The starting design was a 94-residue helical minibinder against the coat protein of a Fiersviridae phage.

Target: MGIRANITLTDANPTTPVNRVYYPTEMTGKVLNYVDRTQAIAAGQNKLSVSQVASSASSPTYKVKWKLVNPVLAQSSPSTASGIQPAPQVAYTNLATIDFVLHERATAQERKDLLAQLRDLIDEAIVTNQVESLDLIW

Starting design: SLLRRMQHKIVKKFKKDMLALVERELKAAKLNADMRMIVQSDVRDVLEVFESEVNNDPKMSIKEVYDLADETADAILKHARKYIRQVEEAAHHD

Structure prediction before any mutation:
């Protein structure tokens, strides 16, 4: 059984894209967890997780779900009368998932083709307009 | 089969009860809606693996299902309480 390695994901910071390193952390049951500790406040740290189920005689599919969670911290309030600034809280959260359901009979090439199309879809203008500009499809 | 139906009923009830229990603990600890959403999303992932483990073993005994559920509950509650501790620590810092 191998040791989990870091996963590096690059953001779209307009000045210079930032490499975010997701370090392995404690599992939750059998769910594998990673955390990007760039944010000092734990509640605001980005999280990546994966759940995996191998195929079996009664269920002939491999199921893999990756989940990326980006909490966004509230900006500081104007100073209080005491001058003490409270700790930032999570204002909202963005979450994305990738769910794979892969039949055990699928060839390696069929799985490669599926992954390539998913990668290509994410870069399609219709999808980037939905996510980056909130332009819904009619 | 009767065993398969009993397995499904236990899994369905366990998932519902765990999500409700976690929500009550998170609300009692005053986690805001976004923090509760993060924790509940993690809990759902663990419950999906649990459900898949039961589904992948059609001959799993009812005792084994409950044993697996107990292990799952322990992992879930440990995880939720880690988030609760983070909120309590932030609330008490000078």
């Amino acid at each position: 059984m191998g040791i989990r390695a870091n996963i590096t994901l690059t953001d779209a910071n307009p000045t210079t894209p930032v490499n975010r390193v997701y370090y392995p952390t404690e599992m939750t049951g059998k769910v594998l967890n990673y955390v990007d500790r760039t944010q000092a406040i734990a509640a605001g740290q980005n999280k990546l997780s994966v759940s995996q189920v191998a195929s079996s005689a009664s269920s002939p599919t491999y199921k893999v779900k990756w989940k990326l969670v980006n909490p966004v911290l509230a900006q500081s309030s104007p100073s209080t009368a005491s001058g003490i600034q409270p700790a930032p809280q999570v204002a909202y959260t963005n979450l994305a998932t990738i769910d794979f359901v892969l039949h055990e009979r699928a060839t390696a090439q069929e799985r490669k083709d599926l992954l390539a199309q998913l990668r290509d879809l994410i870069d399609e203008a219709i999808v980037t307009n939905q996510v980056e500009s909130l332009d819904l499809i009619w | 089969s009767l065993l398969r139906r009993m397995q499904h009923k236990i899994v369905k009830k366990f998932k519902k009860d765990m999500l409700a229990l976690v929500e009550r603990e998170l609300k009692a600890a005053k986690l805001n809606a976004d923090m509760r959403m993060i924790v509940q999303s993690d809990v759902r992932d663990v419950l999906e693996v649990f459900e898949s483990e039961v589904n992948n073993d059609p001959k799993m005994s009812i005792k084994e299902v409950y044993d697996l559920a107990d292990e799952t509950a322990d992992a879930i509650l440990k995880h939720a309480r880690k988030y609760i501790r983070q909120v309590e620590e932030a609330a008490h810092h000078d």

The binder's helix 2 lay across the target's strands. At one end, binder D34, M35 and I38 met a patch formed by target V69, V90, Y92 and T93. Further along, binder D42, D45 and E53 formed salt bridges with lysines among target K30, K65 and K67. The far end reached the loop around target S58, while helix 3 touched target T28, A42 and K47.

All structures here were modelled, so every effect on binding is a prediction and not a measurement. Mutations always refer to the binder, and each candidate was compared with the baseline, the best design up to that point.

## Candidate 1: D34Y + Y83D

Binder D34 rested against target V90 and Y92, and binder Y83 packed against and hydrogen-bonded to target K47. With D34Y + Y83D, the predicted interaction was essentially undisturbed, and the baseline stayed. The new tyrosine lay on target A91, Y92 and T93, while the aspartate formed a salt bridge with K47. Each site may have traded one contact for another of similar worth.

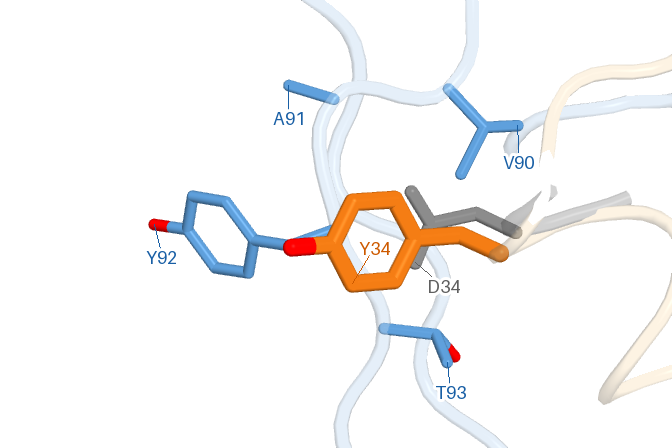
D34Y beside target V90, A91, Y92 and T93, with the old side chain gray, the new one orange and target residues blue, as in all close-ups. These views use one predicted model apiece and draw its polar contacts as dashes; the discussion ignores those that don't recur across predictions.

## Candidate 2: V46M + K78R

Binder V46 sat against target T28 and V31, while binder K78 only grazed target E26. The change seemed to hurt predicted binding and was dropped. Methionine touched target T28 and G29 but left V31, and arginine found no steady partner. Binder H79 also lost its hydrogen bond to T28, although binder D94 gained one to the backbone of target A87. The longer methionine may have fitted less neatly than valine.

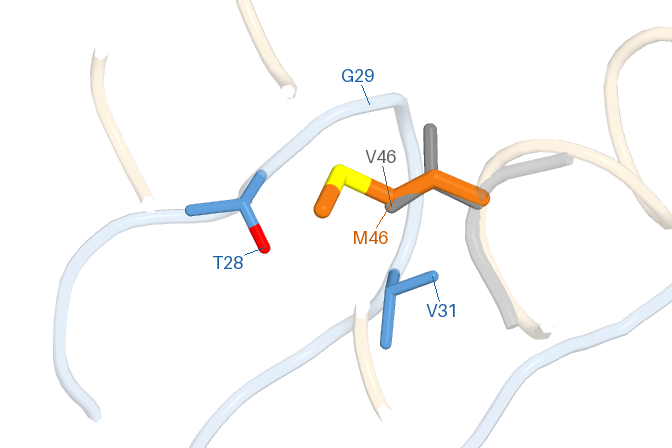
V46M with target T28, G29 and V31.

## Candidate 3: D45Y + H79R

Binder D45 formed salt bridges with target K65 and K67, and binder H79 packed against and hydrogen-bonded to target T28. I judged this pair a heavy loser for predicted binding and discarded it. The model could not place the binder reliably, so there were no new contacts to read. A bulky ring among the lysines, or added positive charge facing a lysine-rich surface, could have been responsible.

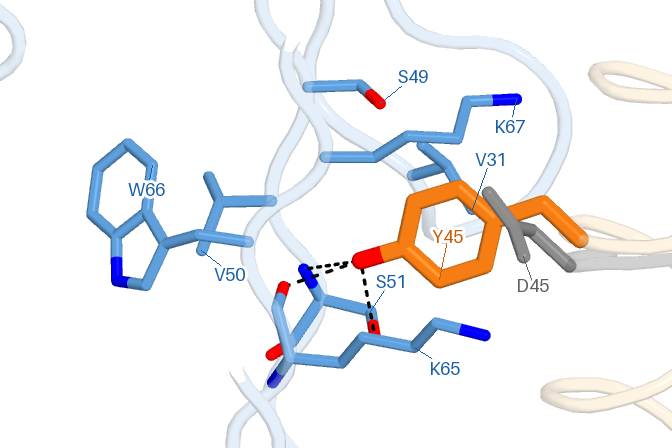
D45Y with target V31, S49, S51, K65 and K67.

## Candidate 4: S52K

Binder S52 touched only target V53. The model estimated that S52K boosted binding, and it became the baseline. Lysine packed along target V53 and K63 and hydrogen-bonded to the S59 side chain and the backbones of S59 and T61. Binder V49 also picked up V53. Lysine's length probably let its amino group reach oxygens that serine could not, despite the positive K63 nearby.

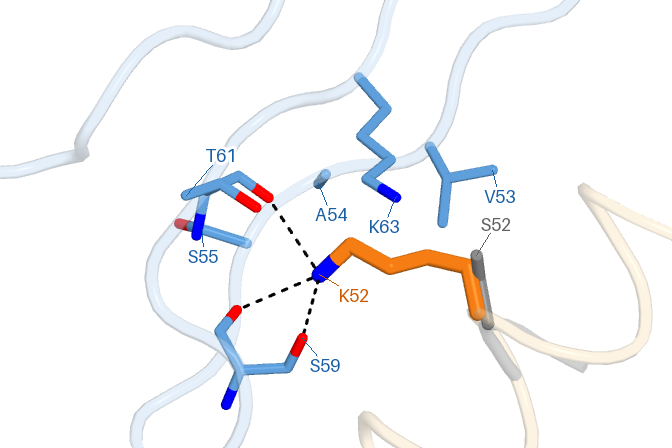
S52K with target V53, S59, T61 and K63.

## Candidate 5: L21R + K30G + D34N

Binder L21 and K30 had no lasting contact with the target, while binder D34 lay against target V90 and Y92. The triple variant was predicted to leave the binder better able to bind, and all three mutations were carried forward. Asparagine hydrogen-bonded to the backbones of target V90 and A91, and binder I38 gained contact with target P71. The other mutated positions still made no steady contact. An amide can donate hydrogen bonds where aspartate cannot, which made D34N a plausible cause, though it was never tested alone.

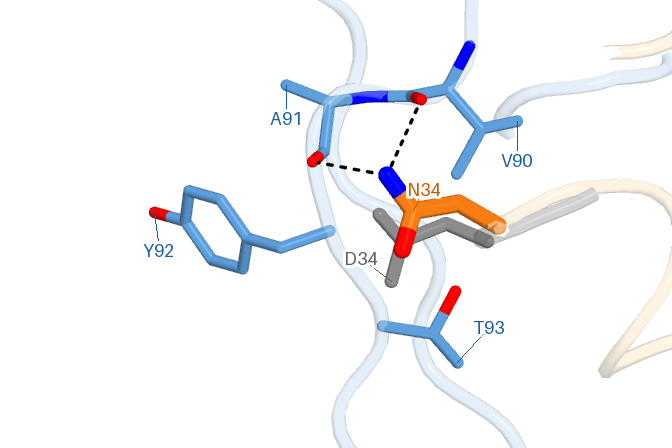
D34N with target V90, A91, Y92 and T93.

## Candidate 6: D45Q

Binder D45 still paired with target K65 and K67. As a variant of the baseline, D45Q was predicted to bind about equally well, and it was not adopted. Glutamine packed on target V31 and S51 and hydrogen-bonded to S49, S51, K67 and the K65 backbone. These contacts apparently made up for the salt bridges, so a charge was not essential here.

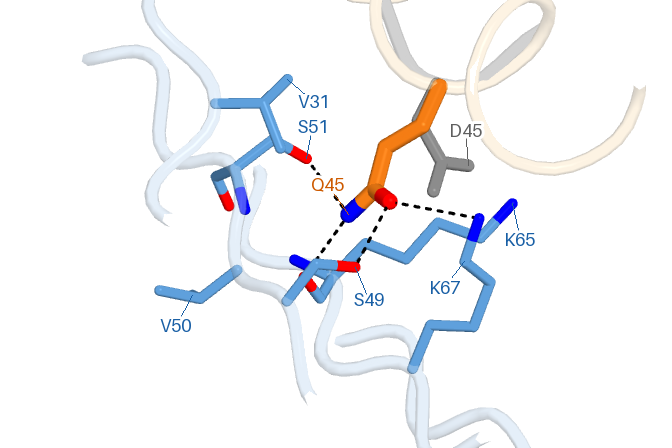
D45Q with target V31, S49, S51, K65 and K67.

## Candidate 7: E53K + H93T

Binder E53 lay against target K30 and formed a salt bridge with it, while binder H93 just brushed target Q85. Due to E53K + H93T, the modelled interaction was severely undermined, and the baseline stood. The new lysine sat close to K30, and threonine made no steady contact. Hydrogen bonds from binder K52 to the target S59 backbone and from binder N56 to target S56 disappeared. Turning attraction into repulsion probably loosened this end of the helix.

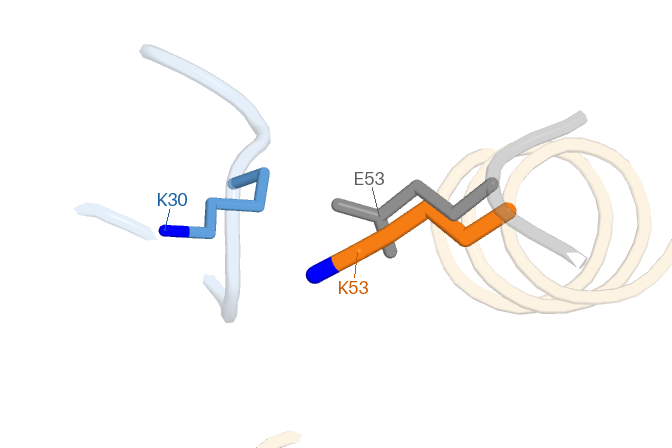
E53K with target K30.

## Candidate 8: V46R + A75F + K78R

Binder V46 touched target T28 and V31, binder A75 skimmed target T28 and G29, and binder K78 now had a salt bridge with target E26. The change seemed to hurt predicted binding badly and was rejected. Phenylalanine packed on T28 and G29, but R78 lost the salt bridge, and R46, though still touching V31, brought positive charge close to target K30. Repulsion and the lost pairing probably outweighed the added packing.

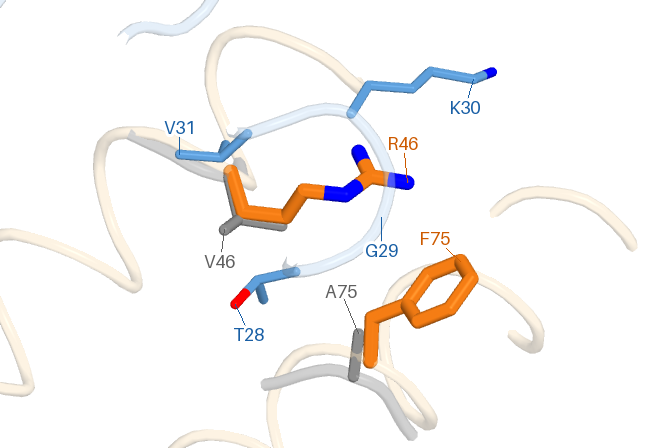
V46R and A75F with target T28, G29, K30 and V31.

## Candidate 9: M6E + H79Y

Binder M6 had no steady target contact, and binder H79 leaned on target T28 and hydrogen-bonded to it. I called this pair a winner for predicted binding, and it became the baseline. Tyrosine kept the packing without the hydrogen bond, and E6 stayed out of contact. Binder D42 gained a salt bridge with target K47, while binder I38 lost target P71. The larger ring or the added negative charge may have helped, but the pair could not be separated.

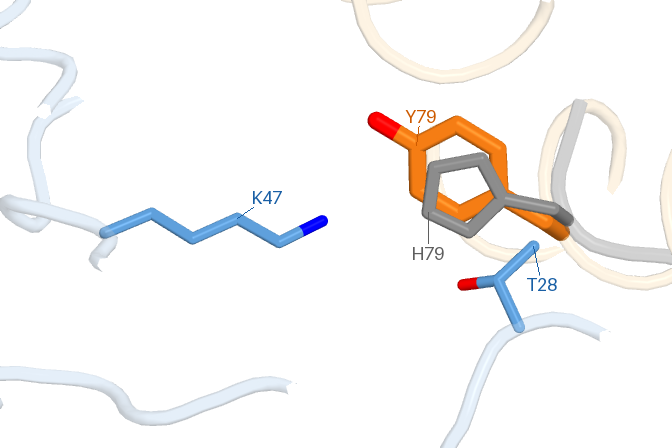
H79Y with target T28 and K47.

## Candidate 10: V49E + E53M

Binder V49 packed against target K30 and V53, and binder E53 held its salt bridge with K30. The model estimated that the pair greatly diminished binding, so it was dropped. E49 hydrogen-bonded to target S51 and the backbones of K30 and V31, but left V53. Methionine touched K30 without being able to pair with its charge, and binder K52 lost its hydrogen bonds to target S59 and T61. The new polar contacts apparently could not repay those losses.

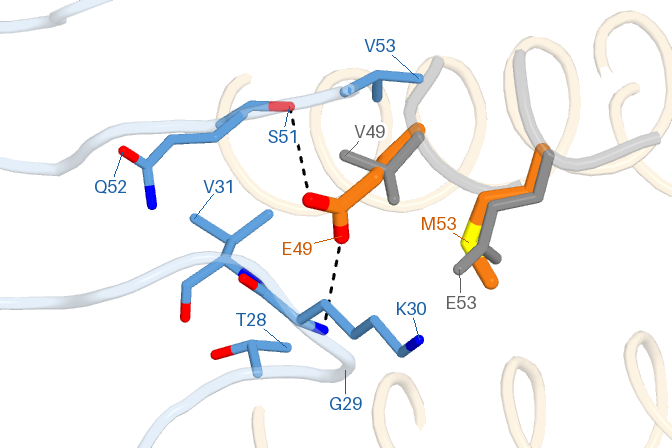
V49E and E53M with target K30, V31, S51 and V53.

## Candidate 11: I38T + K52D

Binder I38 packed against target V69, V90 and T93, while binder K52 lay along target V53 and K63 and bonded to S59 and T61. This variant was predicted to be less able to bind and was set aside. Threonine hydrogen-bonded to T93 but gave up the hydrophobic packing. Aspartate formed a salt bridge with K63 but no longer reached S59 or T61. Both side chains were probably too short to replace what they removed.

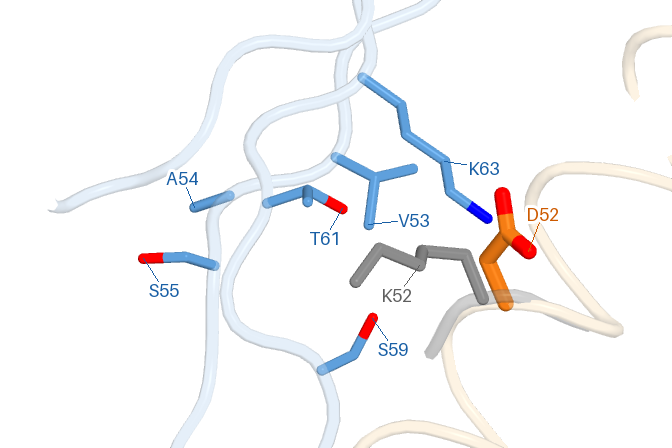
K52D with target V53, S59, T61 and K63.

## Candidate 12: N55D

Binder N55 hydrogen-bonded to target S58 through its own backbone. As a variant of the baseline, N55D was expected to be about as effective a binder, so the baseline was kept. Aspartate made the same bond, which probably explained why the side chain mattered little.

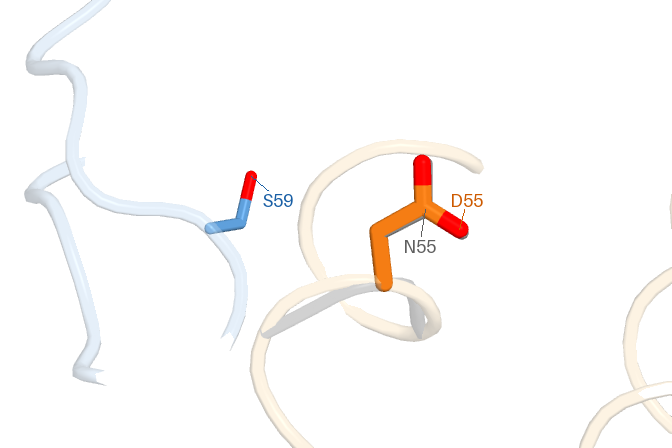
N55D with target S59.

## Candidate 13: E53P

Binder E53, in helix 2, was packed against and charge-paired with target K30. Due to E53P, the predicted interaction was sharply weakened, and the mutation was discarded. Proline made no steady contact, binder V49 left target V53, and binder K52 lost its bonds to target S59 and sat near the like charge of K63. Besides removing the salt bridge, proline may have distorted the helix, since it lacks a backbone NH.

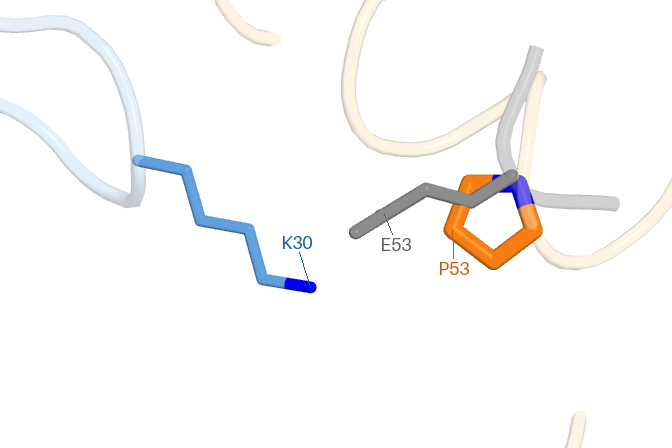
E53P with target K30.

## Candidate 14: N34L + M35Q + I38W

Binder N34 bonded to the backbones of target V90 and A91, binder M35 touched target Q89 and V90, and binder I38 covered target V69, V90 and T93. The change seemed very damaging to predicted binding and was not kept. No trustworthy bound arrangement emerged. Leucine's side chain cannot hydrogen-bond, glutamine is more polar than methionine, and tryptophan may have been too large, but none could be singled out.

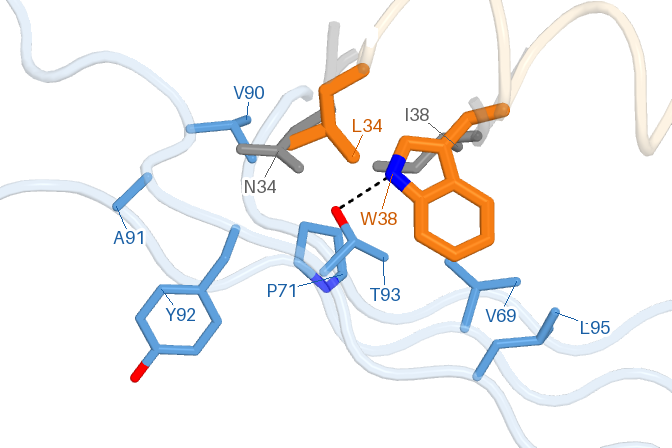
I38W and N34L with target V69, P71, V90, A91, Y92 and T93.

## Candidate 15: I38L + M60A + K82N

Binder I38 sat on target V69, V90 and T93, binder M60 had no steady target contact, and binder K82 formed a salt bridge with target E26. I rated the set a loser for predicted binding and kept the baseline. Leucine touched target V69 and P71, leaving V90 and T93. Neither A60 nor N82 held a contact. Leucine's different branching, the lost salt bridge, or both may have been the cost.

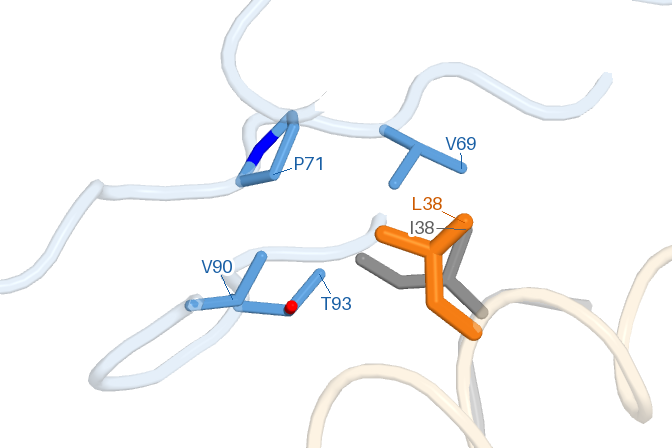
I38L with target V69, P71, V90 and T93.

## Candidate 16: N34Y + Y79E

Binder N34 bonded to the target backbone at V90 and A91, and binder Y79 rested on target T28. The model estimated that the pair strongly diminished binding, and it was rejected. Y34 packed on target A91 and Y92 without those bonds, and binder M35, I38 and V87 lost contacts along target P88 to V90. E79 hydrogen-bonded to T28 and formed a salt bridge with target K47, evidently too little to compensate. Tyrosine at 34 may have been tolerable in candidate 1 because the aspartate it replaced had no such backbone bonds to lose.

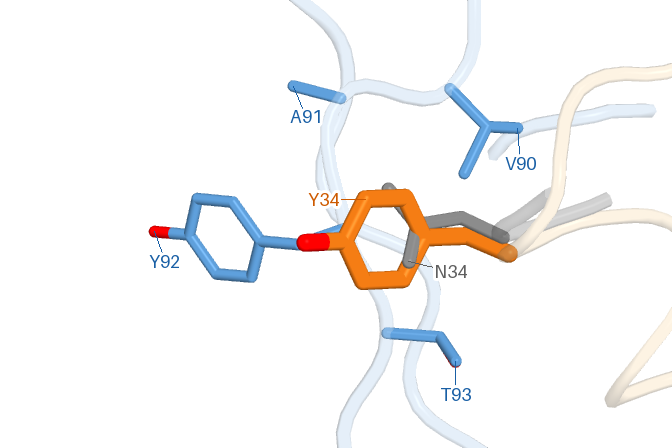
N34Y with target V90, A91, Y92 and T93.

## The final design

Candidate 9 was the best overall, carrying M6E + L21R + K30G + D34N + S52K + H79Y. It was predicted to bind far better than the start, with a confidently modelled interface.

Final design: SLLRREQHKIVKKFKKDMLARVERELKAAGLNANMRMIVQSDVRDVLEVFEKEVNNDPKMSIKEVYDLADETADAILKYARKYIRQVEEAAHHD

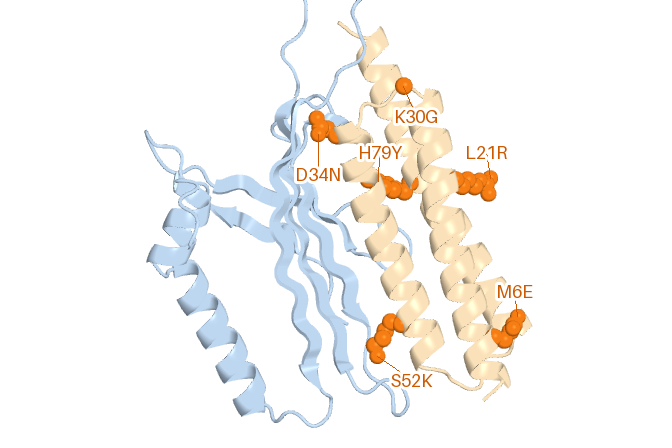
The final complex, with the target pale blue, the binder pale orange and side chains that differ from the start as orange spheres.

## What the target wants

The predictions favored a helix 2 anchored at both ends. At one end, they favored asparagine at binder position 34 for the backbone of target V90 and A91, supported by hydrophobic M35 and I38. At the other, they favored lysine at 52, reaching target S59 and T61, and glutamate at 53, facing target K30. Of the retained mutations, only S52K was shown to help on its own.

Between those anchors, the favored binder had compact valines at 46 and 49 and acids at 42, 45 and 48 for target K47, K65 and K67, although glutamine served about as well at 45. Position 55 accepted asparagine or aspartate. On helix 3, the best design placed tyrosine at 79 against target T28 and lysine at 82 against target E26.

The predictions argued against positive charge near target K30, proline in helix 2, and replacing binder E53 or I38, though most of that evidence came from combined mutations. A new salt bridge or hydrogen bond was not enough when the existing anchors were lost.